# The interface between a helical minibinder and YhcF

An aspartate stands out in the binding site on YhcF, a GntR-family DNA-binding transcriptional regulator from the Terrabacteria group, because it places a negative charge directly beside a nonpolar run of leucine, alanine and isoleucine. A 74-residue minibinder meets this mixed surface with two helices and a loop. All structures and binding effects described here are computed predictions, and none has been measured experimentally.

Target sequence: MLDLDGDLPIYQQIRDQVVAAIATGELAAGDALPSTRQLGADLAINFHTVSKAYDLLRSEGLIRINRKSGAVVRRDPNSGPVEAGIVDGWRIRLRALLAEAVAHGMSEADIRSHVESESRELRTTERAPR

Starting binder sequence: DERARRERVIFLAVRRRIERRRRAAGAASRQQRAYFSLLLSLAPLLIANAGRFDPEDVPAVSDEEYEEALRALQ

Computed backbone of the complex, before any changes:
């Protein structure tokens, strides 16, 4: 697989993996995340890199950070209606992705097919109540 | 690139350590399973980014872990 994310900052890539885990149900609302220091130690990387990723996740409303309990997943697909403001921000990023696809010559049909396929992959992962 | 190779070996060693810890945990709670799953999803990302870290940001693993991972690459 060519790594289209290869030029992204490492903390962004860590953030993306946590988001994917929430979307697929591997992480659920209420799940504890390790402290930035613990995760950094376990991965053999500087905890500041992990902290940047957690800061993104917190600012996006997906985790909350508590001095005593560390980080906890705040929302997952089963947490009810999308919160105000989320769709607007998401649509801005979606437009940027669509523009890239169009600029590279992807047809409307190709774009729709890829969106359907990627969305289906996220839904086939177990999301059973915990 | 020697730095990229060294970091790749370090992160492979980290992945192997995570795998061993997961197996040793046995019947893990849901939270423990989620934690190991997250670690294992992140390890390939670190391997793919070998060479992009400042040297001080990737602490060494033990010589034993390093050599074990190096052998596994061969």
């Amino acid at each position: 697989m060519l790594d289209l994310d290869g030029d992204l900052p490492i903390y962004q890539q860590i953030r993306d993996q946590v988001v994917a885990a929430i979307a697929t149900g591997e992480l659920a609302a209420g799940d504890a995340l390790p402290s930035t220091r613990q995760l950094g130690a376990d991965l053999a990387i500087n905890f500041h890199t992990v902290s940047k990723a957690y800061d993104l996740l917190r600012s996006e409303g997906l985790i909350r950070i508590n001095r005593k309990s560390g980080a906890v997943v705040r929302r997952d697909p089963n947490s009810g209606p999308v919160e105000a403001g989320i769709v607007d921000g998401w649509r801005i990023r979606l437009r940027a992705l669509l523009a890239e696809a169009v600029a590279h010559g992807m047809s409307e049909a190709d774009i729709r097919s890829h969106v359907e396929s990627e969305s289906r992959e996220l839904r086939t992962t177990e999301r059973a109540p915990r | 690139d020697e730095r990229a190779r060294r970091e790749r070996v370090i992160f492979l060693a980290v992945r192997r350590r995570i795998e061993r810890r997961r197996r040793a945990a046995g019947a893990a709670s849901r939270q423990q399973r989620a934690y190991f799953s997250l670690l294992l999803s992140l390890a390939p990302l670190l391997i793919a980014n070998a060479g992009r870290f400042d040297p001080e940001d990737v602490p060494a693993v033990s010589d034993e872990e390093y050599e074990e991972a190096l052998r596994a690459l061969q």

At the start, that aspartate, target D42, forms a salt bridge with binder R21 and a hydrogen bond with binder Y35. Nearby, binder V14, L39, L42 and L46 gather around target L43. Each round makes substitutions in the best design so far and is judged against it.

## The binder's two helices

Round 1 introduces V14T+Q31F+L39V, which is predicted to diminish binding sharply. Beforehand, V14 in helix 1 rests on target L43, while in helix 2 L39 lies against target D42 and L43, and Q31 grazes target D31 and A32. The variant cannot be placed reliably. A polar threonine and a shorter valine may weaken the nonpolar cover over L43, although no substitution is tested alone.

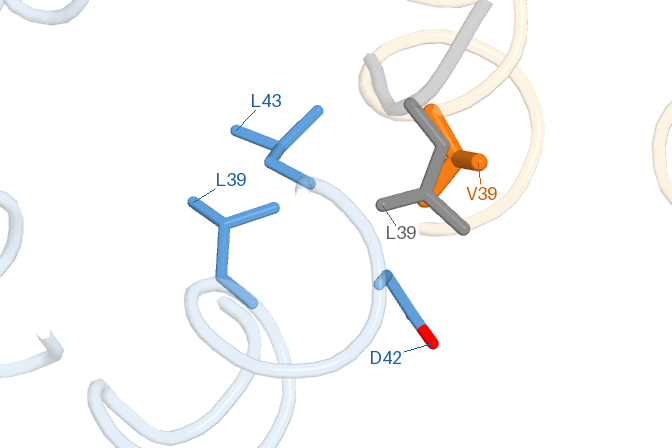
Binder L39V beside target L39, D42 and L43, with the old side chain in gray, the new one in orange and target residues in blue. Each close-up shows one of several predicted models, with close polar atoms joined by dashes; the text follows the consensus of the predictions, so the two can differ.

With Q31E+L45D+N49K in round 2, predicted binding is greatly reduced. In helix 2, L45 originally leans on target Q13, and N49 hydrogen-bonds to Q13 while touching target I10. No dependable bound structure emerges afterward. Burying new charges at 45 and 49 could be costly, and so could bringing a glutamate near target D31.

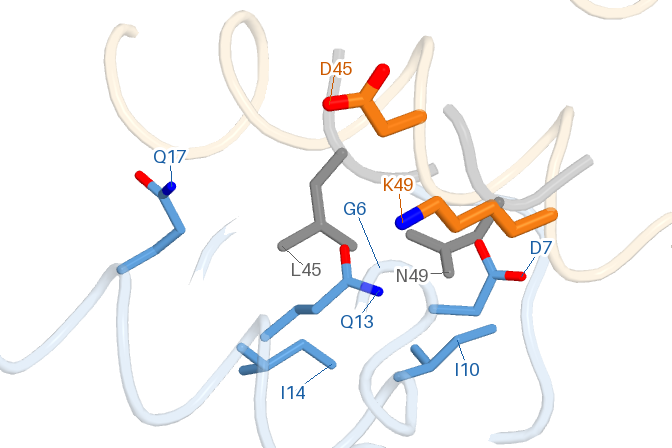
Binder N49K and L45D with target G6, D7, I10, Q13, I14 and Q17.

R30W, in round 3, is predicted to destabilize the complex severely. This helix 2 arginine forms a salt bridge with target D31, which a bulky, neutral tryptophan cannot reproduce. The variant's position is uncertain, so the lost charge pair is a likely explanation only.

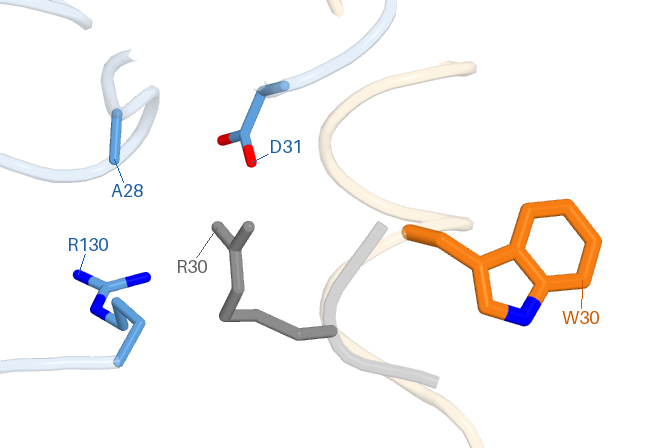
Binder R30W, laid onto the earlier design's pose, with target A28, D31 and R130.

Round 4 makes I10Q, and predicted binding is improved. The helix 1 side chain only brushes target A44 both before and after, so the contacts do not explain the gain. Glutamine may simply suit a partly exposed position better. I10Q is carried forward.

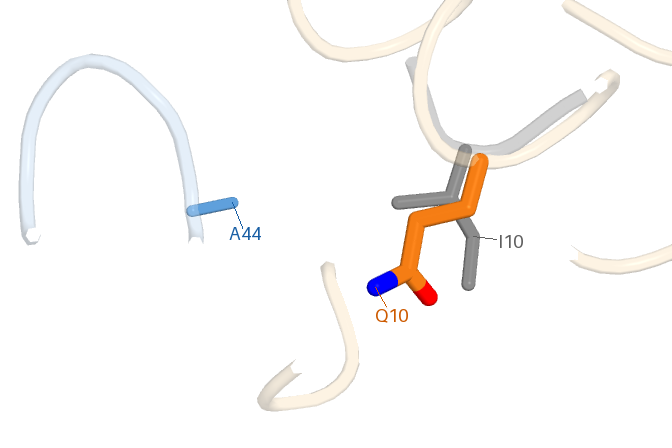
Binder I10Q next to target A44.

Q31R, in round 5, is expected to reduce affinity greatly. The glutamine makes only glancing contact with target D31 and A32, and the arginine variant has no well-defined binding mode. A positive charge near an aspartate might seem attractive, and these slight contacts leave the loss unexplained.

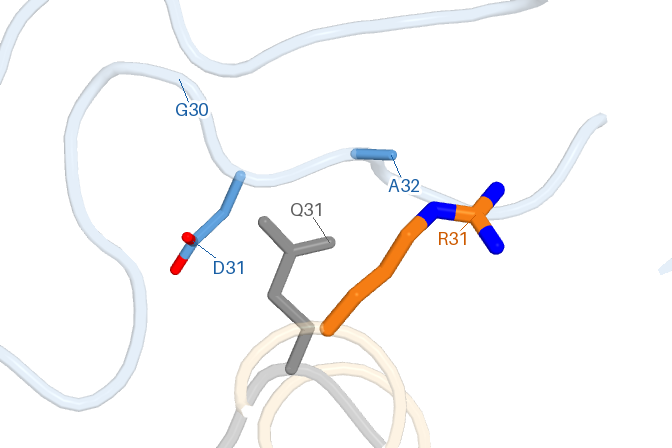
Binder Q31R with target G30, D31 and A32.

Round 6 combines F11H+R30A+L38T, leaving the design far less likely to bind, by the model. In the best design so far, F11 sits on target I45, R30 pairs with target D31 and touches target R130, and L38 meets target V18. The variant is not docked with confidence. It removes a charge and makes two hydrophobic positions more polar, any of which could contribute.

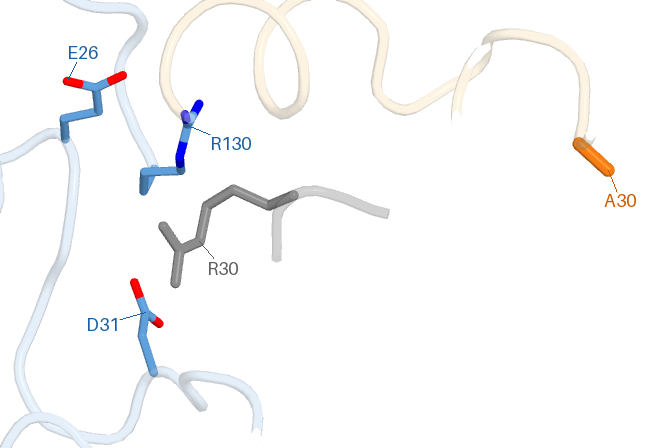
Binder R30A, superposed on the earlier design's pose, with target E26, D31 and R130.

In round 7, V14F is predicted to diminish binding substantially. Valine fits against target L43, whereas phenylalanine yields no trustworthy arrangement. Since both are hydrophobic, the result suggests that this part of helix 1 has limited room for a ring.

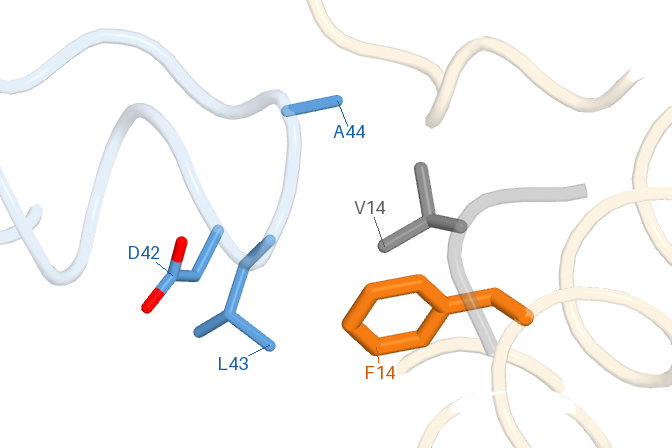
Binder V14F near target D42, L43 and A44.

L12R+A13G+L45I, in round 8, is predicted to destabilize the complex strongly. Binder L12 and A13 have no persistent target partners, while L45 nestles among target L2, Q13 and I14. The new contacts cannot be assigned. Glycine may loosen helix 1, or isoleucine, which branches closer to the backbone, may fit the leucine's site poorly.

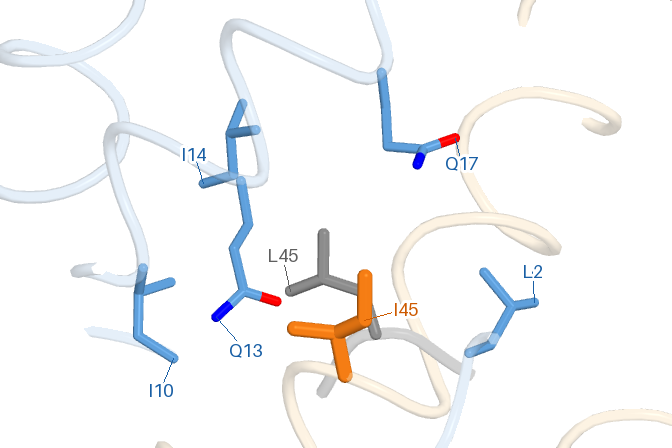
Binder L45I among target L2, I10, Q13, I14 and Q17.

## The binder's loops and adjoining helices

Round 9 tests F53M, and predicted binding is much reduced. The loop phenylalanine spans target I10 and I45, but methionine reaches only I10. Binder L46 also trades target I45 for I10, and binder R52 loses its hydrogen bonds to the backbone of target G6 and L8. Despite some new packing along helix 2, this wider rearrangement may account for the loss.

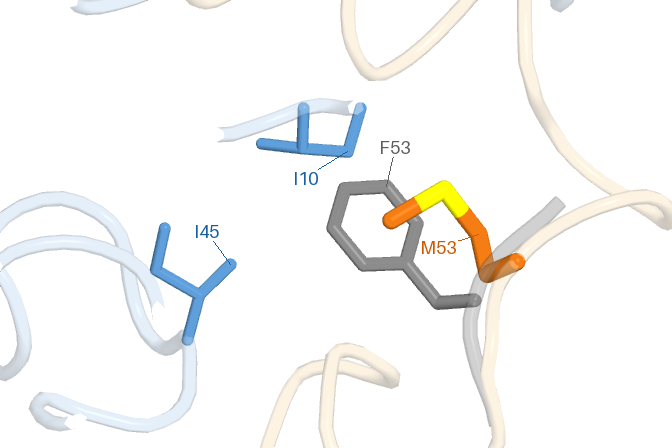
Binder F53M with target I10 and I45.

In round 10, R33N is expected to reduce affinity markedly. This helix 2 arginine has no lasting contact with the target, and the variant cannot be positioned reliably, so direct contacts offer no explanation. Asparagine's low helix propensity and the loss of positive charge are both possible causes.

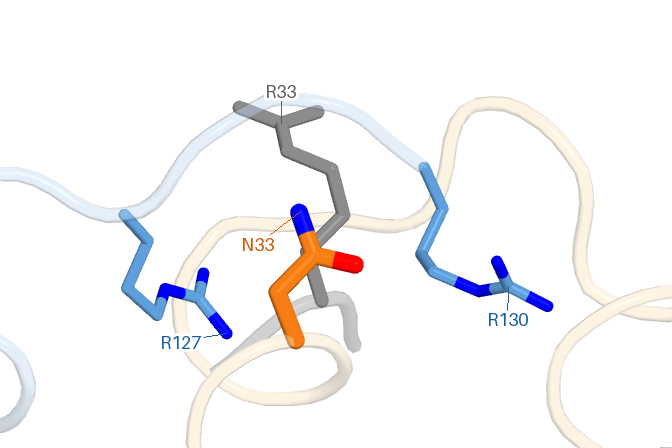
Binder R33N with target R127 and R130.

R52I, in round 11, makes the design much less likely to bind, by the model. The loop arginine lies along target D7 and hydrogen-bonds to the backbone of target G6, D7 and L8. An isoleucine side chain cannot donate hydrogen bonds, which may be why no convincing complex is found.

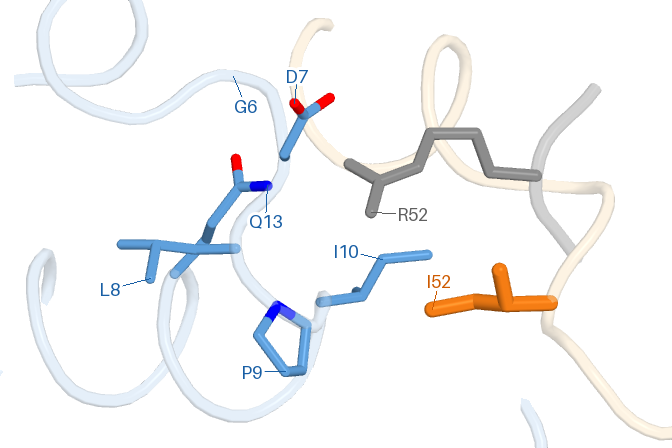
Binder R52I, laid onto the earlier design's pose, with target G6, D7, L8, P9, I10 and Q13.

Round 12 brings Q10F+A34I+L39R, which is predicted to diminish binding steeply. Binder Q10 skims target A44, A34 skims target E26 and L27, and L39 presses against target D42 and L43. The variant's geometry is unresolved. Arginine could in principle pair with D42, but may sacrifice nonpolar packing on L43; the added bulk at 10 and 34 could also matter.

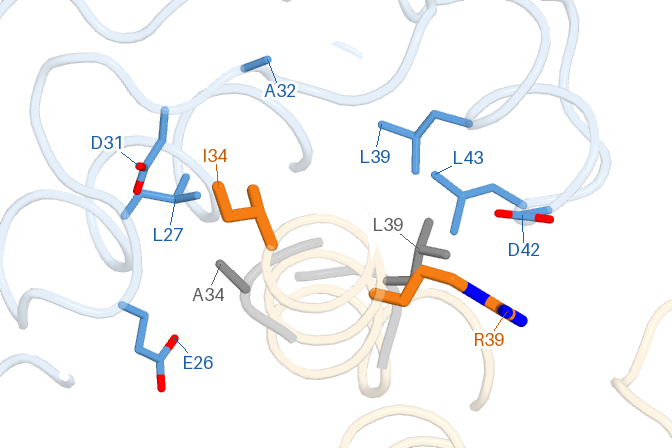
Binder L39R and A34I with target E26, L27, D31, A32, L39, D42 and L43.

Round 13 brings A27G+F53I+P59V, which is predicted to boost binding. Where proline touched target I45, V59 contacts target A44, I45 and N46 and forms a backbone hydrogen bond with A44. Valine has the amide hydrogen that proline lacks, which plausibly helps, although its contribution is not isolated. Binder I53 keeps only target I10, as methionine did, and loop position 27 still has no steady partner.

Elsewhere, binder R17 gains hydrogen bonds to the backbone of target A41 and D42, while binder L45 and N49 lose target Q13. The gains may offset these losses and the missing aromatic ring. All three substitutions are kept.

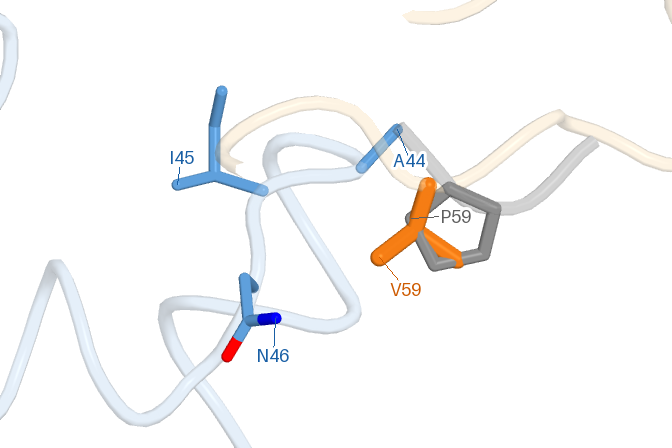
Binder P59V alongside target A44, I45 and N46.

## The rim and center of the interface

E7H+S37D+P44L, in round 14, is expected to enhance affinity. Binder positions 7 and 44 make no steady target contact before or after. Binder S37 had hydrogen-bonded to target E26, and D37 now puts a like charge beside it, so the local contacts do not explain the improvement. Farther away, binder L45 regains target Q13 and R52 adds contacts with target G6 and L8, although I53 leaves target I10. The benefit may be indirect, and the whole set is carried forward.

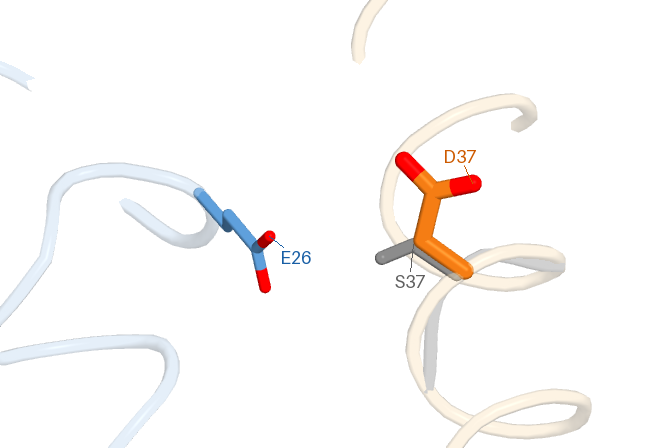
Binder S37D beside target E26.

With Y35E+L38F+L39T in round 15, predicted binding is reduced. Binder E35 retains contact with target P34 but lacks the tyrosine's hydrogen bond to target D42. Binder F38 adds target P34 to Q17 and V18, while T39 keeps target L43 and exchanges D42 for target L39. Weaker engagement of D42, with a new negative charge nearby, is a reasonable explanation for the combined effect.

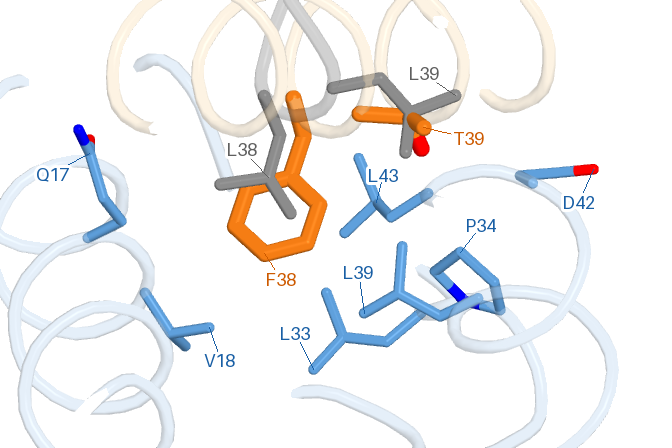
Binder L38F and L39T with target Q17, V18, L33, P34, L39, D42 and L43.

In round 16, F11L+V14W+D54N is predicted to destabilize the complex greatly. Binder position 11 shifts from target I45 to L43. Binder W14 keeps target L43 and adds packing and a backbone hydrogen bond at target D42, while N54 replaces a like-charge encounter with a hydrogen bond to target D7. However, the salt bridges from binder R3 to target D7 and from binder R21 to target D42 disappear, as does the hydrogen bond from binder R17 to target A41. The tryptophan may displace helix 1, in keeping with V14F, but the other substitutions could share responsibility.

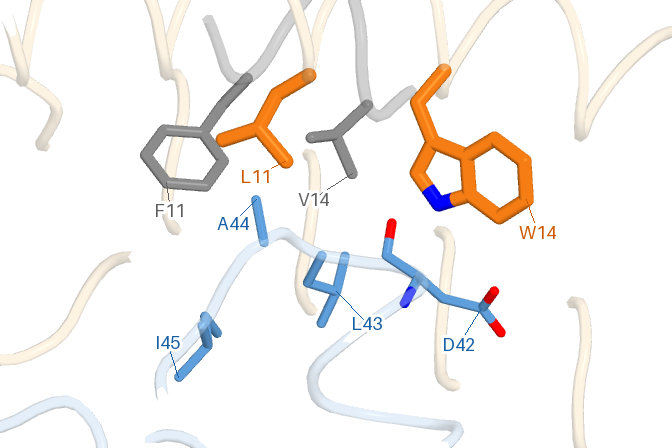
Binder V14W and F11L with target D42, L43, A44 and I45.

## The interface as a whole

The best design overall comes from round 14 and carries E7H+I10Q+A27G+S37D+P44L+F53I+P59V. By the model, it is far more likely to bind than the starting design, and its interface is predicted with confidence.

Final binder sequence: DERARRHRVQFLAVRRRIERRRRAAGGASRQQRAYFDLLLSLALLLIANAGRIDPEDVVAVSDEEYEEALRALQ

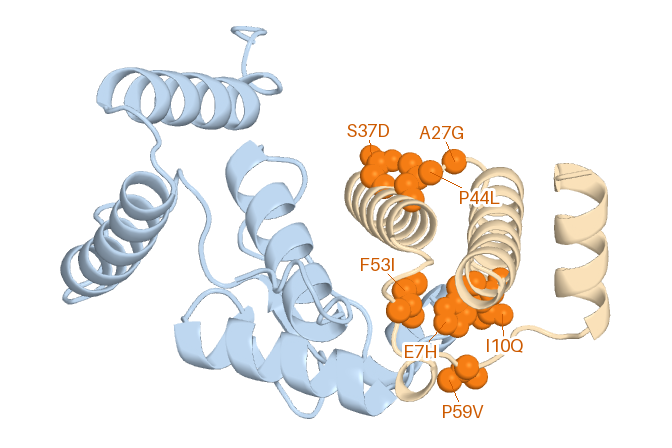
The final complex, with the target in pale blue, the binder in pale orange and side chains that differ from the start as orange spheres.

The predictions favor a closely fitted hydrophobic center, with binder F11 and L46 on target I45, a compact V14 with L39 and L42 on target L43, and binder L38 and L45 along the target helix bearing Q13, Q17 and V18. Around it, they favor arginines at binder positions 3, 21 and 30 opposite target D7, D42 and D31, with Y35 also hydrogen-bonding to D42. Target backbone provides further attachment for binder R17, Q31, R52 and V59, the last through its own main chain.

The clearest things to avoid, in these predictions, are a large ring at binder position 14 and the replacement of R30, Q31, R52 or even the noncontacting R33. Polar or charged replacements for the central leucines also fare poorly, though only combinations test them. Position 53 may depend on context, since methionine alone is disfavored while isoleucine is accepted alongside other substitutions. The favored changes lie at the rim and in the loops, leaving the central helical side chains in place.